Student: How does an antibody grip a site where a loop carrying exposed hydrophobic side chains runs into a helix with positive charges? The target is a cyanobacterial Hfq-related domain-containing protein.

Target sequence: MTAQLDITSPTIRRLHNSIKEKQEIEVKLLTGDEIKGKVKWVDTQCLCVGEPGESPDTIIWHHAIAFVKC

Starting antibody Fv: VH: QVQLVQSGAEVKKPGSSVKVSCKASGGTLSDYLVSWVRQAPGQGLEWMGGIVPVLDLTNYAQKFQGRVTITADESTSTAYMELSSLRSEDTAVYYCAREDYYTYDLSDLVWGKGTTVTVSS VL: QSVLTQPPSVSAAPGQKVTISCSGSSSNFGYYGGSWYQQLPGTAPKLLIYDNNKRPSGIPDRFSGSKSGTSATLGITGLQTGDEADYYCGTYDNSLNWLYVFGGGTKLTVL

Computed backbone of the complex, before any changes:
Amino acid sequence: MTAQLDITSPTIRRLHNSIKEKQEIEVKLLTGDEIKGKVKWVDTQCLCVGEPGESPDTIIWHHAIAFVKC
Amino acid sequence: QVQLVQSGAEVKKPGSSVKVSCKASGGTLSDYLVSWVRQAPGQGLEWMGGIVPVLDLTNYAQKFQGRVTITADESTSTAYMELSSLRSEDTAVYYCAREDYYTYDLSDLVWGKGTTVTVSS
Amino acid sequence: QSVLTQPPSVSAAPGQKVTISCSGSSSNFGYYGGSWYQQLPGTAPKLLIYDNNKRPSGIPDRFSGSKSGTSATLGITGLQTGDEADYYCGTYDNSLNWLYVFGGGTKLTVL
Repeated sequence: MTAQLDITSPTIRRLHNSIKEKQEIEVKLLTGDEIKGKVKWVDTQCLCVGEPGESPDTIIWHHAIAFVKC
Repeated sequence: QVQLVQSGAEVKKPGSSVKVSCKASGGTLSDYLVSWVRQAPGQGLEWMGGIVPVLDLTNYAQKFQGRVTITADESTSTAYMELSSLRSEDTAVYYCAREDYYTYDLSDLVWGKGTTVTVSS
Repeated sequence: QSVLTQPPSVSAAPGQKVTISCSGSSSNFGYYGGSWYQQLPGTAPKLLIYDNNKRPSGIPDRFSGSKSGTSATLGITGLQTGDEADYYCGTYDNSLNWLYVFGGGTKLTVL
């Protein structure tokens, strides 16, 4: 069941701002892997990183993220 | 300078619905969080819900879930709040407020002047 | 009953200082910054303080804010009779029941 995004959440508002500003971000995964790119979208379960209008998309489950540098 | 222009006072019977409008004059609502806040006579402020029109995202306070519907019409820069199944305790002044959704900077927060809704038999 | 607790009233003489407290919890002030609003009789609320201690343009520096732990405080120095109003704290809340919350309000009387 997908719940609606919390529009009062500073995390969600910051990620939405990254999409609007086309900001390059850095995602560190719990595996130790690092992913750099632009946020294309965010939903209640996932963060999508990639170049707008291009392939490939990297879809990252929220629970796999250690931190985001933005 | 943006102003939020709200619809006029309403007198309603219990069990009916009311729809209050909030129009941005001199600006837009699209990239903003538009909130609805009410205040019963002699009482404090109560947040009801909000909408981010460009994202078509709404959130409601649990107290109003199922009775409140917040919408926006971007072509007219107008937000709406509809409250159904009205009771006497819904008598209040209803305010809209607009804040920048993306920047967290409330320095540009704007309030409407309020719409008085009276629910009486 | 408010999620954020404020004293119902405070009073002080012109020229003096007053503080208004606002007690919250980890789901609100423990996570989010706080705001303070002034409501003069018969008017819409006005933002005085945001992000704990920031003043929007046009708010004099005799209004100040702070947050410590889960509590916020509004300070007003050099009290004037025009400061007589209701004051509300507010903040976001990350619980499923409350997305934005206001305190119950504090009536300031300037004697």

Tutor: It must cover the greasy groups while giving polar ones partners. The target's loop spans Gln4 to Ser9, and its helix presents Pro10, Arg13, His16, Asn17 and Lys20. Numbering is sequential along each chain, rather than by an antibody convention. All structures and outcomes here are computed, with no experimental test.

Student: In the first round, where does heavy Tyr101Gln + Tyr102His land relative to the parent sequence, our best so far?

Tutor: Far below it, by prediction. In CDR-H3, Tyr101 lies against target Ile7, Arg13 and His16, and Tyr102 against His16, Asn17 and Lys20. Smaller, more polar side chains probably cover less of this surface, though the variant has no reliable pose.

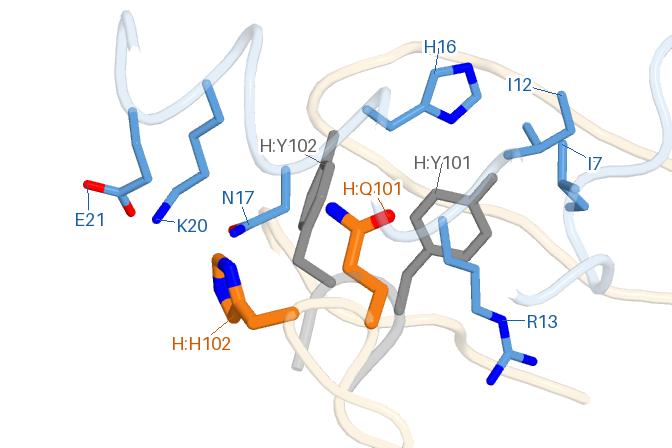
Heavy Tyr101Gln + Tyr102His near target Ile7, Arg13, His16 and Lys20, with old side chains gray, new ones orange and target residues blue. In every panel, a dashed line is a polar contact in that particular model; a bond that most other predictions lack is treated as absent in the text.

Student: Give me a call on heavy Gly50Met + Asp100Trp + Tyr101Trp with light Tyr32Trp: keep, cut, or indifferent?

Tutor: Cut; predicted binding worsens sharply. Heavy Gly50 grazes target Ile7, and light Tyr32 rests on target Pro10. Enlarging all four residues may crowd the interface, but the new geometry is uncertain.

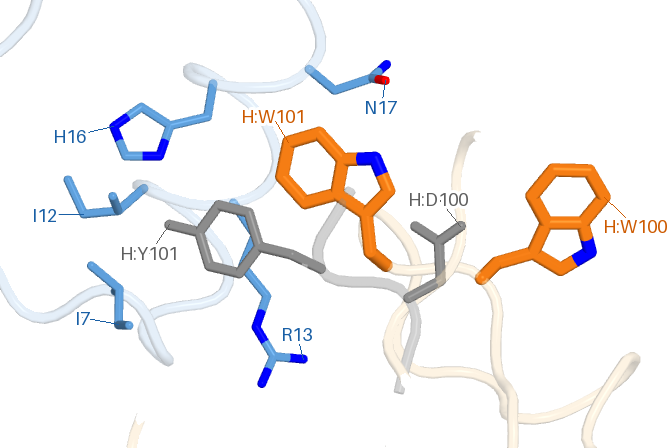
Heavy Asp100Trp + Tyr101Trp near target Ile7, Arg13 and His16.

Student: Does heavy Val52Ile + Glu99Thr with light Tyr31Leu + Tyr32Glu favour or disfavour binding?

Tutor: It strongly disfavours modelled binding, and no dependable pose emerges. Threonine cannot reproduce heavy Glu99's salt bridge to target Arg13, and glutamate is a poor substitute for the ring on target Pro10. Either could matter.

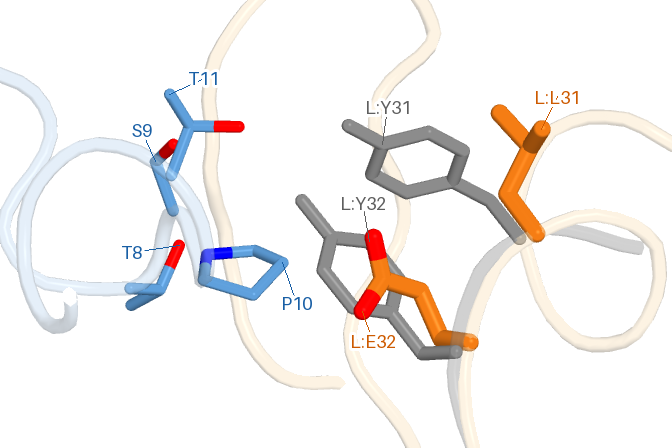
Light Tyr31Leu + Tyr32Glu, overlaid on the parent's pose near target Thr8 and Pro10.

Student: Where does heavy Asn59Arg + Glu99Asp + Tyr104Thr with light Tyr92Phe land?

Tutor: Below the parent, as computed, with an unresolved pose. Heavy Asn59 hydrogen-bonds to the backbone of target Leu5 and Ile7, which long arginine may not manage. The other replacements shorten the acid, remove a ring and remove a hydroxyl, all around target Arg13.

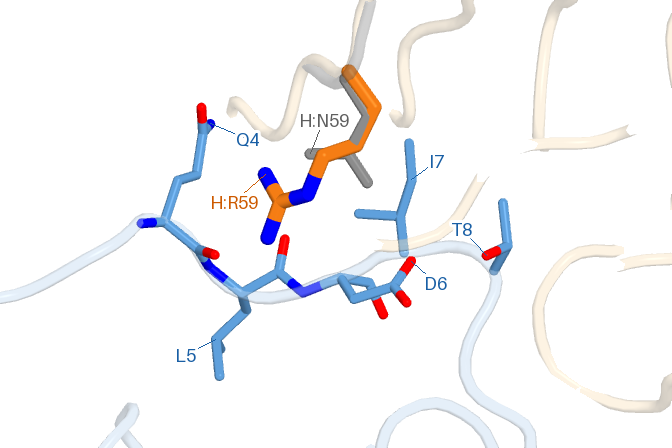
Heavy Asn59Arg, overlaid on the parent's pose near target Leu5 and Ile7.

Student: Your call on heavy Tyr102Phe + light Asn94Glu?

Tutor: Cut; expected binding worsens. Phenylalanine retains the ring that meets the target helix, and light Asn94 has no stable contact. Without a trustworthy pose, the cause is unclear.

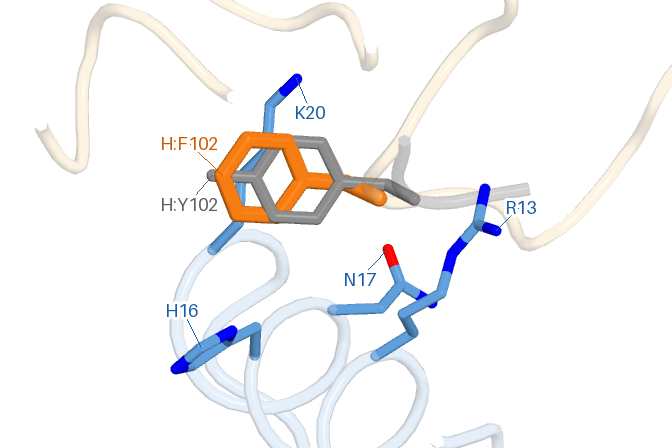
Heavy Tyr102Phe near target His16, Asn17 and Lys20.

Student: Comment on heavy Thr58Asp + Glu99Arg + Tyr101Leu with light Tyr92Arg.

Tutor: It heavily disfavours predicted binding. Heavy Glu99 and light Tyr92 both bond to target Arg13, so arginines there plausibly repel it, while heavy position 101 loses its ring. The docking is too uncertain to confirm this.

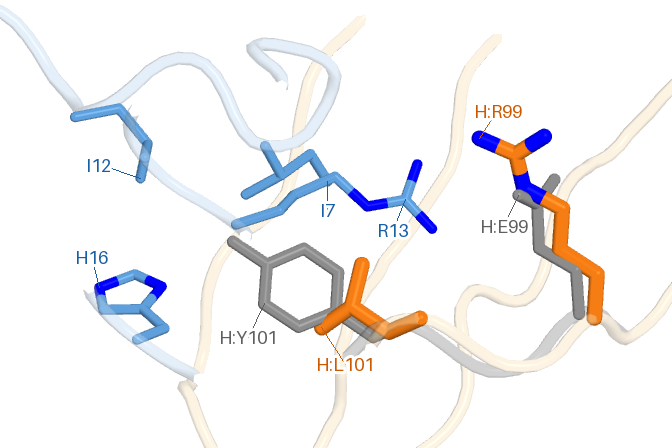
Heavy Glu99Arg + Tyr101Leu, overlaid on the parent's pose near target Arg13 and His16.

Student: Where does light Gly34Pro + Trp98Tyr land?

Tutor: Above the parent in the predictions, so both carry forward. Trp98, in CDR-L3, has no lasting contact, whereas Tyr98 nestles against target Thr8, Ser9 and Pro10 and hydrogen-bonds to Thr8 through its backbone. Light Tyr32 also gains hydrogen bonds to target Thr8 and Arg13. The smaller ring may fit better, or Pro34 may steady CDR-L1 without touching the target.

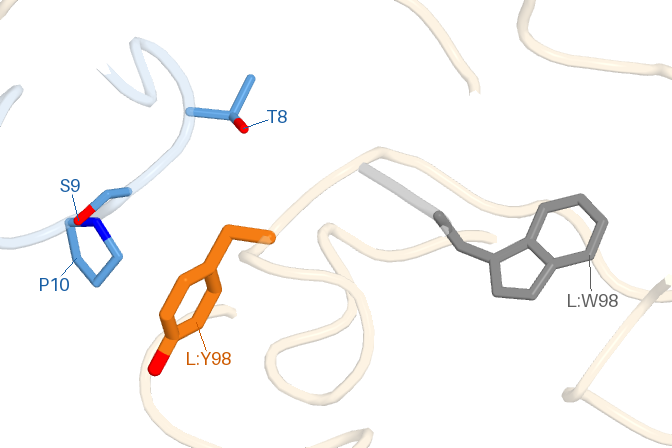
Light Trp98Tyr near target Thr8, Ser9 and Pro10, with the old binder overlaid on the new pose.

Student: Keep or cut heavy Gly50Val + Tyr101Phe?

Tutor: Indifferent; predicted binding is about flat, and the parent stays. Phe101 still covers target Arg13 and His16, but loses the hydroxyl's hydrogen bonds and its hold on Ile7. Val50 now presses on target Ile7, perhaps compensating.

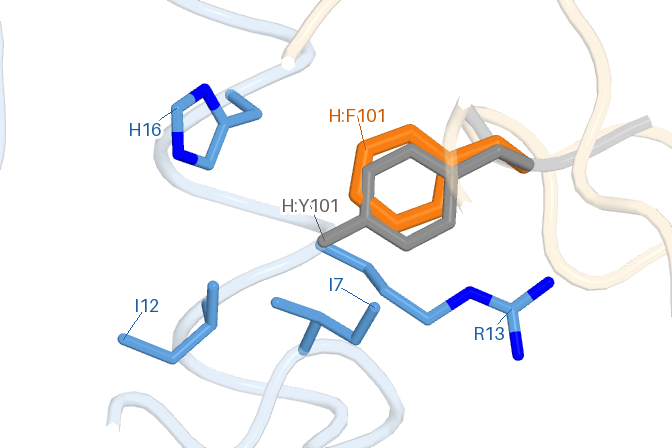
Heavy Tyr101Phe near target Ile7, Arg13 and His16.

Student: Does heavy Leu57Ala + Tyr102Phe with light Pro56Ala + Tyr98Glu favour binding?

Tutor: It disfavours computed binding. Heavy Leu57 covers target Leu5 and Ile7, while alanine only brushes Ile7, and light Glu98 gives up the tyrosine's contacts. Heavy Phe102 keeps its partners, so lost cover on the target loop is the likelier cause.

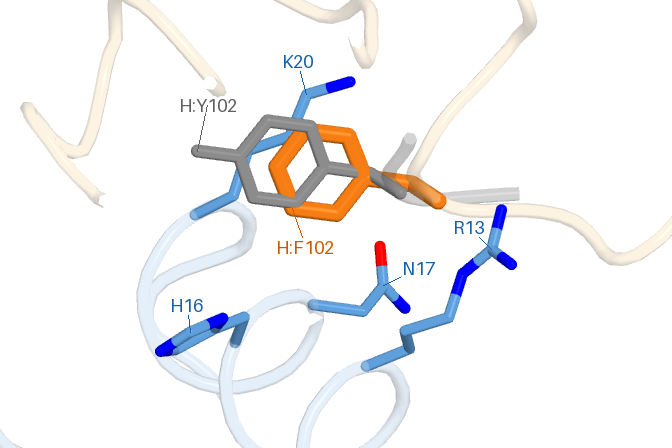
Heavy Tyr102Phe beside target His16, Asn17 and Lys20.

Student: Where does heavy Asp100Gly + Leu106Tyr land?

Tutor: Above the parent, by prediction, and it becomes the new parent. Gly100 preserves the backbone hydrogen bond to target Arg13, so that bond needs no side chain. Position 106 makes no firm contact either way, and some CDR-H2 packing disappears. The contacts don't explain the gain.

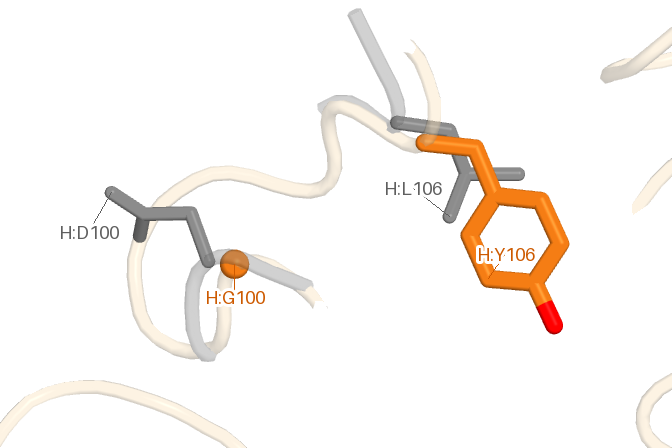
Heavy Asp100Gly + Leu106Tyr, with no target residue near enough to draw.

Student: Your call on heavy Gly100Asp + Tyr102Phe with light Tyr92Trp + Tyr98Glu?

Tutor: Cut; modelled binding worsens greatly. Heavy Asp100 now only skims target Arg13, light Tyr32 loses that arginine, and light Glu98 again fails to engage the target. Light Trp92 adds contact with target Ile7, apparently too little to compensate.

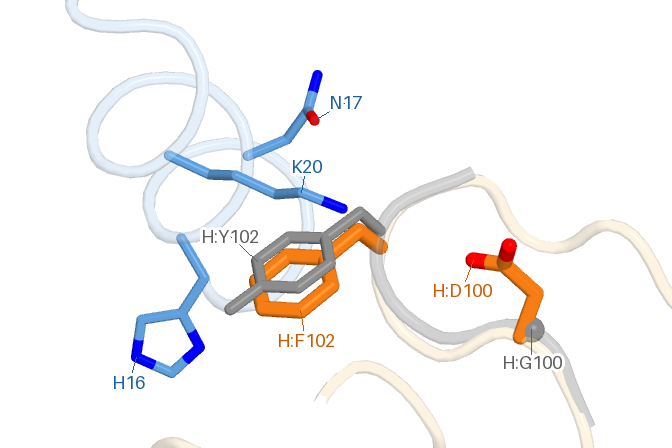
Heavy Gly100Asp + Tyr102Phe near target His16, Asn17 and Lys20.

Student: Comment on heavy Leu33Arg + Leu55Thr.

Tutor: It strongly disfavours expected binding and leaves the pose in doubt. Leu33 sits at the edge of target Ile7 and Thr8, and Leu55 leans on target His16. A charge beside isoleucine and less cover for histidine could both hurt.

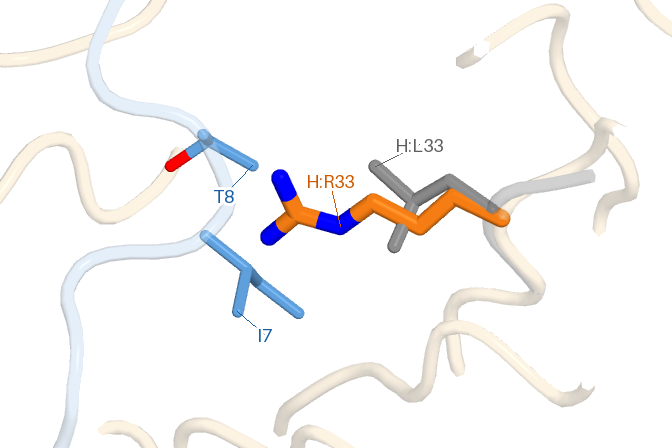
Heavy Leu33Arg, overlaid on the parent's pose near target Ile7 and Thr8.

Student: Where does heavy Gly50Ser + Thr103Asp with light Asn94Gln + Leu99Gln land?

Tutor: Above the parent, as modelled, and all four carry forward. None makes substantial contact: heavy Ser50 grazes target Ile7, and light position 99 trades a faint touch on target Thr8 for one on Gln4. However, heavy Leu33 now settles on target Ile7 and Thr8, and heavy Asn59 on Gln4, suggesting an indirect benefit.

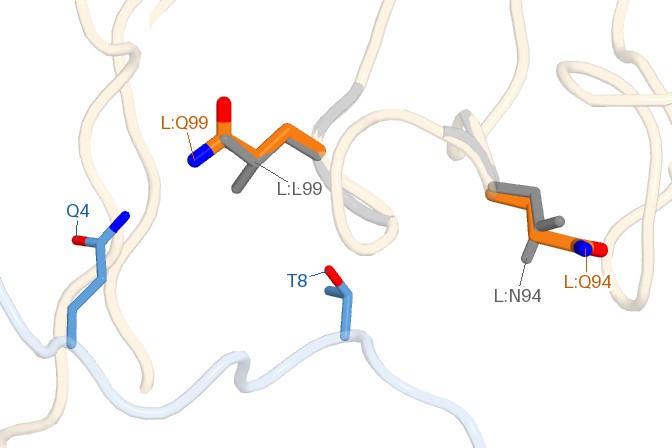
Light Asn94Gln + Leu99Gln near target Gln4 and Thr8.

Student: Keep or cut heavy Tyr101Phe + Tyr104Val?

Tutor: Cut; predicted binding falls steeply. Phe101 keeps its packing but loses hydrogen bonds to target Ile7 and His16, and Val104 no longer reaches target Arg13. Heavy Glu99's salt bridge and heavy Asn59's hydrogen bonds also go. Phe101 was tolerated alongside Val50, which casts suspicion on Val104 or the combination.

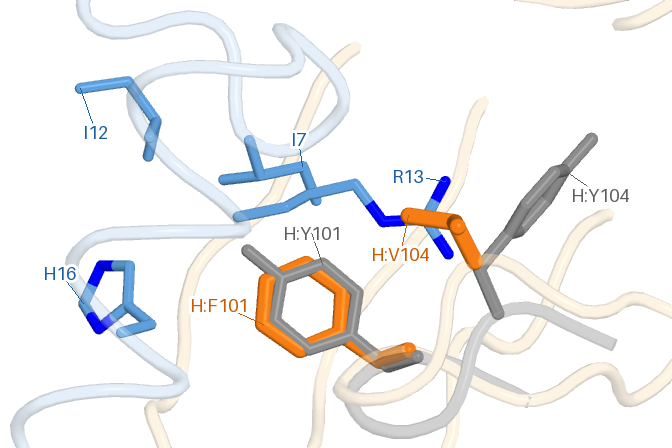
Heavy Tyr101Phe + Tyr104Val near target Ile7, Arg13 and His16.

Student: Does heavy Leu33Tyr + Ser50Val favour binding?

Tutor: It strongly disfavours computed binding. Tyr33 reaches target Ile7, Arg13 and His16, and Val50 meets Ile7, but the pose shifts. Heavy Asn59 and Tyr60 lose hydrogen bonds to the target loop. The added bulk seems to displace more than it contributes.

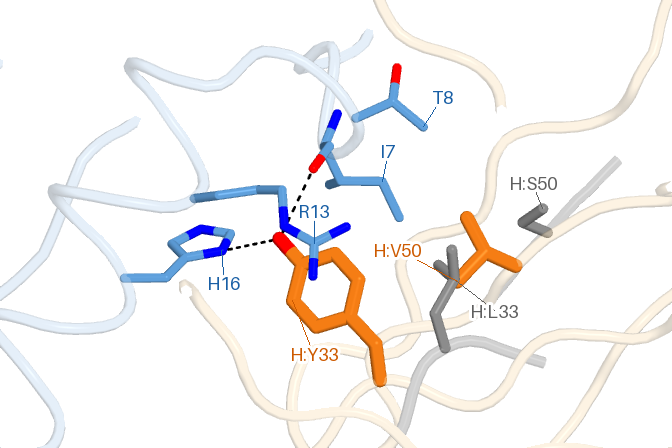
Heavy Leu33Tyr + Ser50Val near target Ile7, Thr8, Arg13 and His16.

Student: Which design is best overall?

Tutor: The one from round thirteen, predicted to bind far better than the start, with a confidently modelled interface. It carries heavy Gly50Ser + Asp100Gly + Thr103Asp + Leu106Tyr and light Gly34Pro + Asn94Gln + Trp98Tyr + Leu99Gln.

Final sequence: VH: QVQLVQSGAEVKKPGSSVKVSCKASGGTLSDYLVSWVRQAPGQGLEWMGSIVPVLDLTNYAQKFQGRVTITADESTSTAYMELSSLRSEDTAVYYCAREGYYDYDYSDLVWGKGTTVTVSS VL: QSVLTQPPSVSAAPGQKVTISCSGSSSNFGYYGPSWYQQLPGTAPKLLIYDNNKRPSGIPDRFSGSKSGTSATLGITGLQTGDEADYYCGTYDQSLNYQYVFGGGTKLTVL

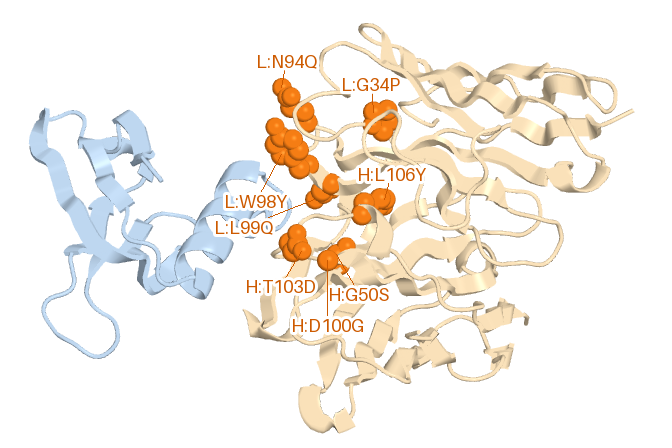
The final complex, with the target pale blue, the binder pale orange and side chains changed from the start as orange spheres.

Student: So what does this target want?

Tutor: Along the target loop, the predictions favour leucines at heavy 33 and 57 covering Ile7, an amide at heavy 59 bonding to the backbone, and tyrosines at light 32 and 98 around Thr8 and Pro10. Along the helix, they favour glutamate at heavy 99 paired with target Arg13, aromatic rings at heavy 101, 102 and 104, and leucine at heavy 55 against target His16. Heavy Asp31 adds a salt bridge to target Lys20, and small residues suit heavy 50 and 100.

They argue against positive charges near target Arg13 or Ile7, glutamate in place of the light-chain tyrosines, and bulk that shifts the pose. Because the replacements come in groups, each single-position preference remains an inference.